Student: The target is an archaeal Lrp/AsnC family transcriptional regulator: MMAIGFILITTLPGREQEVRDKLDKIKLVTSRWMLFGEYDLLARVHSDDEFSLTKCIVEEIRPIDGIADTKTLLGAEI

The starting antibody Fv, numbered sequentially along each chain, is: VH: QVQLQESGPGLVKPSQTLSLTCSFSGFSLSSSFYGVGWIRQPSGKGLEWLAHILFLNLLSYNPSLKSRLTISKDTSKNQVSLKITSVTAADTAVYFCARSNLWSDAEASWGQGTLVTVSS VL: DIQMTQSTSSLSASVGDRVTITCRASQSVKPMLNWYQQKPGKAVKLLIYWITKLQSGVPSRFSGSGSGTDYTLTISSLQQEDFATYFCQQSRQNNPTFGQGTKLEIK

Structure prediction before any mutation:
Amino acid sequence: MMAIGFILITTLPGREQEVRDKLDKIKLVTSRWMLFGEYDLLARVHSDDEFSLTKCIVEEIRPIDGIADTKTLLGAEI
Amino acid sequence: QVQLQESGPGLVKPSQTLSLTCSFSGFSLSSSFYGVGWIRQPSGKGLEWLAHILFLNLLSYNPSLKSRLTISKDTSKNQVSLKITSVTAADTAVYFCARSNLWSDAEASWGQGTLVTVSS
Amino acid sequence: DIQMTQSTSSLSASVGDRVTITCRASQSVKPMLNWYQQKPGKAVKLLIYWITKLQSGVPSRFSGSGSGTDYTLTISSLQQEDFATYFCQQSRQNNPTFGQGTKLEIK
Repeated sequence: MMAIGFILITTLPGREQEVRDKLDKIKLVTSRWMLFGEYDLLARVHSDDEFSLTKCIVEEIRPIDGIADTKTLLGAEI
Repeated sequence: QVQLQESGPGLVKPSQTLSLTCSFSGFSLSSSFYGVGWIRQPSGKGLEWLAHILFLNLLSYNPSLKSRLTISKDTSKNQVSLKITSVTAADTAVYFCARSNLWSDAEASWGQGTLVTVSS
Repeated sequence: DIQMTQSTSSLSASVGDRVTITCRASQSVKPMLNWYQQKPGKAVKLLIYWITKLQSGVPSRFSGSGSGTDYTLTISSLQQEDFATYFCQQSRQNNPTFGQGTKLEIK
């Protein structure tokens, strides 16, 4: 069953495009958007299951240098 | 029922700004995971994605055209607009608007398209 | 940019045939691969999204498959109304791109 998640990201000042480019290299990140307001980026993650989804967020996204904070929003497979 | 309709000038002179409007019904950009995108098709050629605007003002532009494109919305009128600056003959195409969503980015409902010709 | 290639620009087949249309991506796009049908004078129609998911209202004779860089649209038994141009699209990374299209002509 496919799992889909969205991650809201706040970056350190001036590091938004660097973080965006690093997100683009992550296989399970299927899209990302630049935002205006409280958060700087939104990333969409697709994976085969919730374990792989969580693993990607914890091991690949959150460790990206330049990220100040994240908030994860999980969506059910449709 | 979801419906989208494009409107545009028909004819635009080179170097001018092309303005297009998508009027839609059957969904809202203010309270849903939907968005509106623009795609064009030159005569006898394939489809070229131009831009999307999604809820939360999530904007995306075709990188090869980004410096010339502006997408905006008027949620009270259920309209999305696209502007293309400094047009040339290469911008002659049928322009479509389509509804997409944040899940798949697939364009599930399309307008019929409007022809724009760039000519002196 | 992820390039999408439909190497066959035109394909002829008879009513009742099993038809496959192929699409190759310059890199993996899984699962963000969609198929569209375009007929003259009609709105473009989404057939398949996420490689295999059939859009509501699309006949079950249409199916999608593939992974990595190679994807197919299959029509299990071709009908007269299936005469159209078919496009694949990847929708990853905020820069959707389309294949150039395959025109399906019915003999």

Tutor: Every structure and outcome here is predicted by computation rather than measured.

Student: What happens with W103S and S104P in VH CDR-H3?

Tutor: That candidate scores below the starting design. It trades a large aromatic side chain for a small one and adds a rigid proline, but neither design can be placed reliably on the target, so contacts offer no explanation.

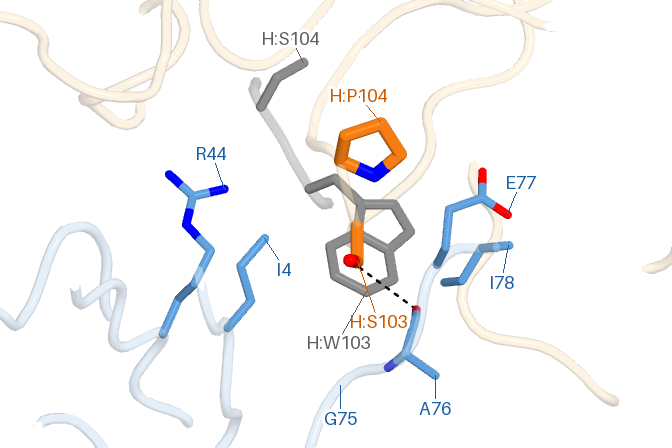
VH W103S and S104P are shown near target Ile4, Arg44 and Ile78, with old side chains gray, new ones orange and target residues blue. Dashes in these pictures mark polar contacts in a single prediction; only those that persist from model to model count as bonds in the text.

Student: And Q93V in VL CDR-L3?

Tutor: It is a poorer predicted binder than the start. With hydrophobic valine replacing polar glutamine, the binding position is still unresolved.

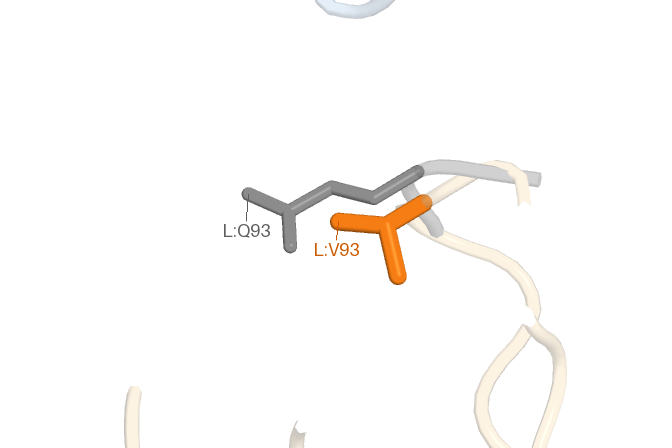
VL Q93V is shown with the old binder laid onto the new pose and no target residue near enough to draw.

Student: What about the neighboring substitution, VL N94T?

Tutor: This is predicted to diminish binding. A branched hydroxyl side chain replaces an amide, again without a dependable pose to interpret.

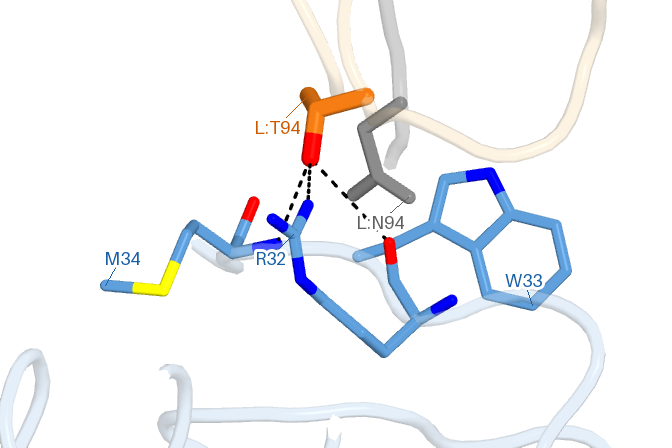
VL N94T appears beside target Arg32, Trp33 and Met34, with the old binder laid onto the new pose.

Student: Suppose VL N94Q comes with VH L58V in CDR-H2?

Tutor: The pair scores below the start, which remains the running best. Placement stays uncertain, and neither substitution can be singled out.

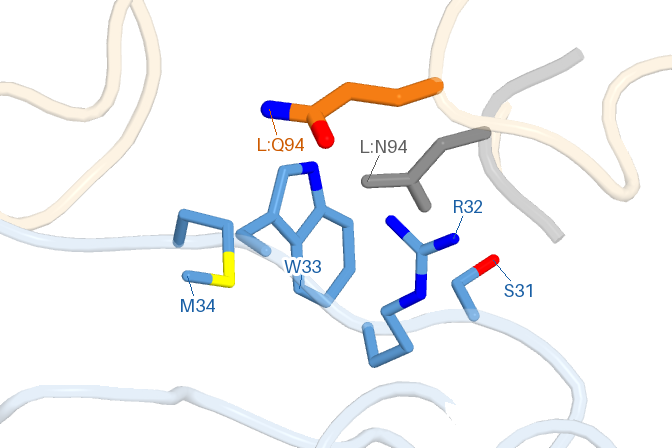
VL N94Q is shown with target Ser31 through Met34.

Student: How does VL P31E, in CDR-L1, fare together with VL Q93V?

Tutor: It is a better predicted binder and becomes the running best. A credible pose now emerges, with VL Val93 resting against target Arg32 and VL Glu31 grazing target His46. Since Q93V alone lost ground, P31E seems to make the difference, by itself or in concert with the valine. Removing proline may let the loop adopt a more suitable shape.

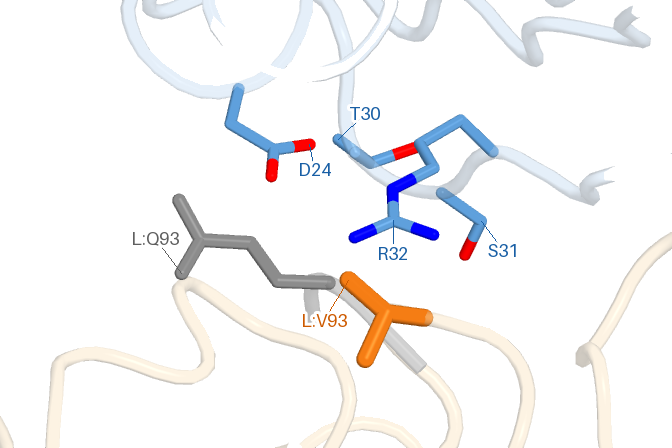
VL Q93V is shown with target Asp24, Thr30, Ser31 and Arg32.

Student: What does VL K30W do in CDR-L1?

Tutor: It scores far below the running best. VL Lys30 hydrogen-bonds to the backbone of target Ile26 and Val29, and with tryptophan the pose becomes unreliable. Lysine's flexible reach and amino tip probably suit this target loop's carbonyls in a way a bulky ring cannot.

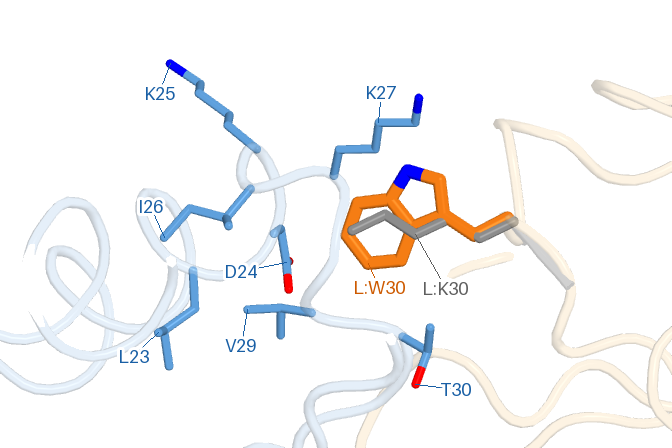
VL K30W is laid onto the earlier design's pose, near target Asp24, Ile26 and Val29.

Student: And VH N101M in CDR-H3?

Tutor: That is a poorer predicted binder. VH Asn101 only brushes target Ile78, yet the methionine candidate has no trustworthy placement. So faint a contact does not explain the loss.

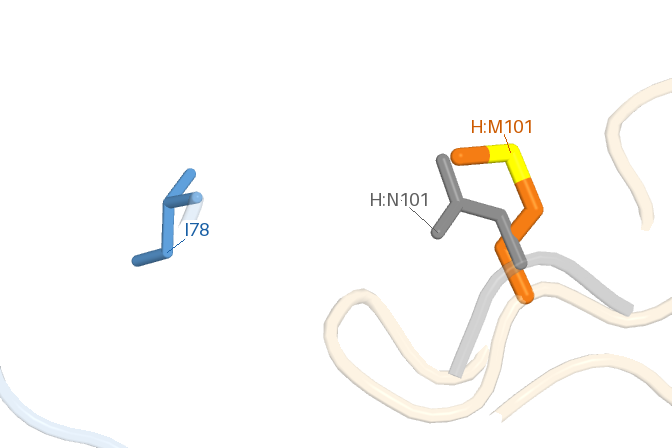
VH N101M appears with target Ile78.

Student: What if VH L54V is combined with VL R92S and N94V?

Tutor: Together they are predicted to diminish binding sharply. In the running best, VH Leu54 in CDR-H2 lies against target Trp33. VL Arg92 forms a salt bridge with target Asp24, while VL Asn94 hydrogen-bonds to target Arg32 and the Met34 backbone. Both VL residues also pair their backbones with that of target Arg32. The candidate has no convincing pose, perhaps because this network unravels, though the blame cannot be divided.

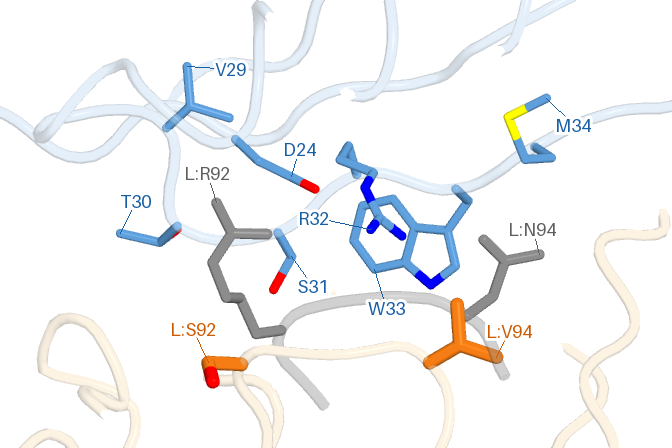
VL R92S and N94V are shown with target Asp24 and Val29 through Met34.

Student: What comes of VH D105A in CDR-H3?

Tutor: It scores far above the running best and is carried forward. VH Asp105 hydrogen-bonds to target Ser31, whereas alanine only skims it. Elsewhere, VL Glu31 gains a salt bridge with target Arg44 and packing on Thr30, and VH Leu102 meets target Leu42. VL Arg92 no longer sits close to the like charge of target Arg32, although some backbone hydrogen bonds go too. Plausibly, stripping water from the aspartate costs more than its hydrogen bond repays, and alanine lets the interface settle.

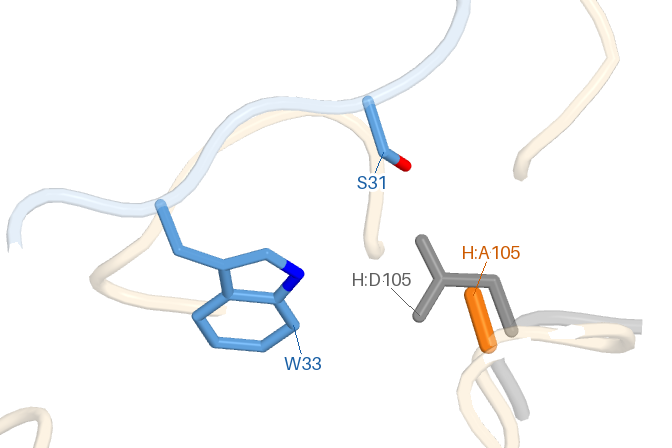
VH D105A is shown beside target Ser31 and Trp33.

Student: How about VL R92F in CDR-L3?

Tutor: It is predicted to boost binding, and it stays. Arginine's hydrogen bond to the target Asp24 backbone gives way to a ring lying against Asp24 and Thr30. The backbone pairing with target Arg32 persists, joined by a backbone hydrogen bond to target Ser31. VL Lys30 now bonds to the Asp24 backbone, amid other gains and losses. This spot between helix and strand seems to reward a broad packing surface.

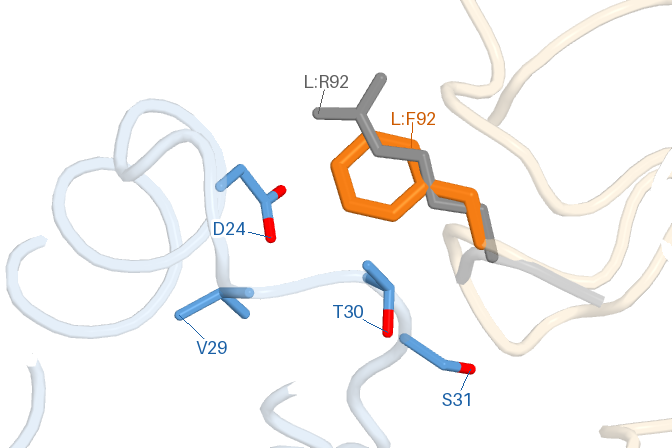
VL R92F appears with target Asp24, Val29, Thr30 and Ser31.

Student: And VL F92Y together with VH L56P in CDR-H2?

Tutor: That candidate is a far poorer predicted binder. Tyrosine keeps the ring's packing and adds a hydrogen bond to target Asp24, while proline loses leucine's light touch on target Leu8 and Leu73. VH Ser60 loses its bond to the target Met34 backbone, and VL Asn94 trades bonds with target Ser31 and Arg32 for one with Met34. Proline may distort its loop, or the hydroxyl may shift CDR-L3; the pair cannot tell us which.

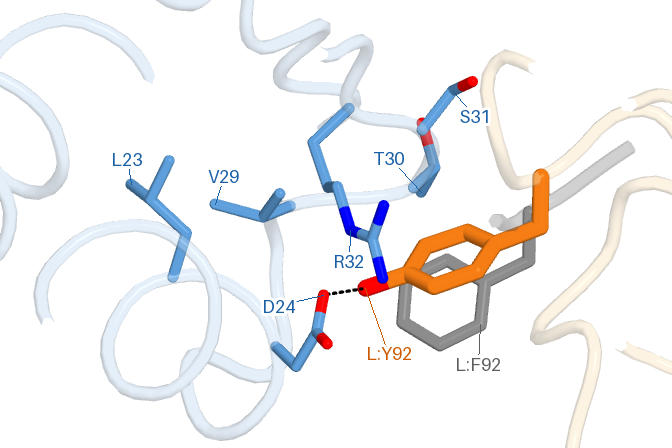
VL F92Y is shown with target Asp24, Thr30, Ser31 and Arg32.

Student: What does VL S91A do in CDR-L3?

Tutor: It scores level with the running best, so serine stays. Either residue hydrogen-bonds to target Ser31 through its own backbone, which probably explains why the hydroxyl is dispensable.

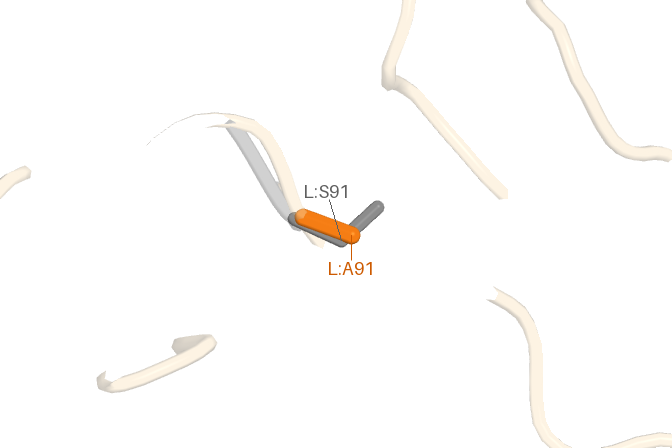
VL S91A is shown with no target residue close enough to draw.

Student: And VH H52A in CDR-H2?

Tutor: Predicted binding is essentially unchanged, and histidine is retained. Its glancing contact with target Trp33 disappears, as does the packing of VL Glu31 on target His46. Neither appears to contribute much.

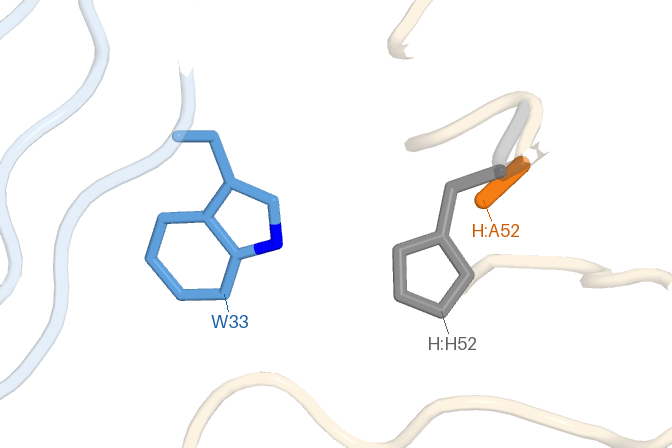
VH H52A appears beside target Trp33.

Student: What about VL E31I in CDR-L1?

Tutor: It scores about the same and is not adopted. Isoleucine still leans on target Thr30, but gives up glutamate's salt bridge with Arg44 and its packing and hydrogen bond with His46. Those polar interactions may only just repay the cost of shedding water, so the charge looks optional.

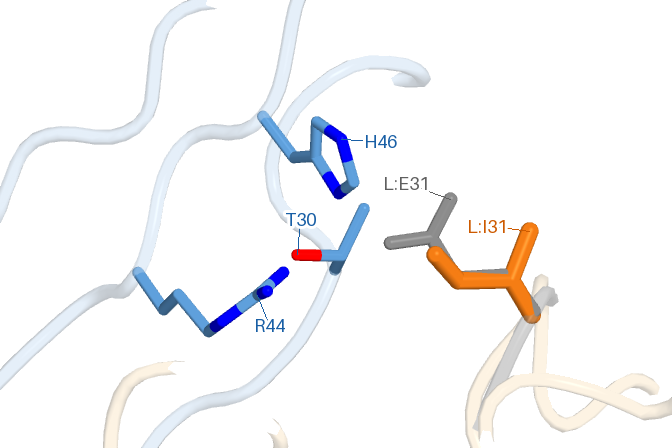
VL E31I is shown with target Thr30, Arg44 and His46.

Student: How does VH S104L fare with VL M32S and N94T?

Tutor: The combination scores above the running best and is kept. In CDR-H3, VH Leu104 just reaches target Arg44, where serine has no lasting contact. In CDR-L1, VL Met32's packing on target Thr30 and Arg44 is exchanged for serine's hydrogen bonds to the Thr30 backbone and Ser31. VL Thr94 keeps the backbone pairing with target Arg32 and gives up contacts with Ser31 and Trp33, instead touching Met34 and bonding to its backbone. Small hydroxyl side chains may fit this strand well, but no substitution earns individual credit, and N94T alone scored below the start.

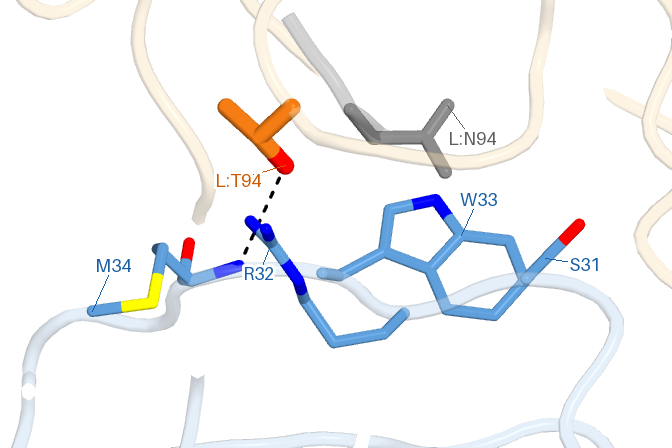
VL N94T is shown with target Ser31, Arg32, Trp33 and Met34.

Student: Which design is best overall?

Tutor: That latest candidate, a far better predicted binder than the start, with a confidently modelled interface. It carries VH S104L and D105A, plus VL P31E, M32S, R92F, Q93V and N94T: VH: QVQLQESGPGLVKPSQTLSLTCSFSGFSLSSSFYGVGWIRQPSGKGLEWLAHILFLNLLSYNPSLKSRLTISKDTSKNQVSLKITSVTAADTAVYFCARSNLWLAAEASWGQGTLVTVSS VL: DIQMTQSTSSLSASVGDRVTITCRASQSVKESLNWYQQKPGKAVKLLIYWITKLQSGVPSRFSGSGSGTDYTLTISSLQQEDFATYFCQQSFVTNPTFGQGTKLEIK

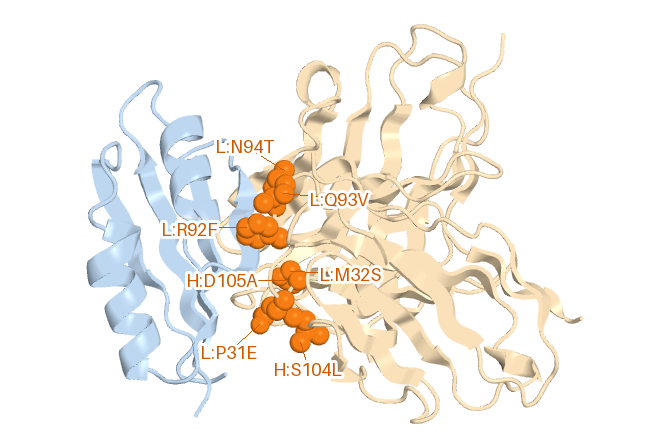
The whole final complex is shown with the target pale blue, the binder pale orange and side chains that differ from the start as orange spheres.

Student: So what does this target want from a binder?

Tutor: The predictions favor a VL that follows the target strand from Thr30 to Met34, with the backbones of VL positions 92 and 94 bonding to that of target Arg32. They favor phenylalanine at VL 92, against target Asp24 and Thr30, and lysine at VL 30 to reach the nearby loop backbone. Valine at VL 93 and small hydroxyl side chains at VL 32 and 94 also fit, though their support comes only from combinations.

On the VH side, the modelled interface is largely hydrophobic. VH Phe33, Leu102 and Trp103 gather around target Phe6, VH Leu54 meets target Trp33, VH Leu58 covers target Leu8 and Leu35, and VH Tyr61 lies against target Phe36. At VH 105, facing target Ser31, small, neutral alanine is strongly preferred to aspartate. There is some latitude for alanine at VH 52 or VL 91, and for isoleucine at VL 31.

The predictions argue against tryptophan at VL 30, methionine at VH 101 and probably proline at VL 31. They also disfavor VH L56P with VL F92Y, and VH L54V with VL R92S and N94V. Overall, they seem to reward backbone pairing and close fit more dependably than an extra charge or side-chain hydrogen bond.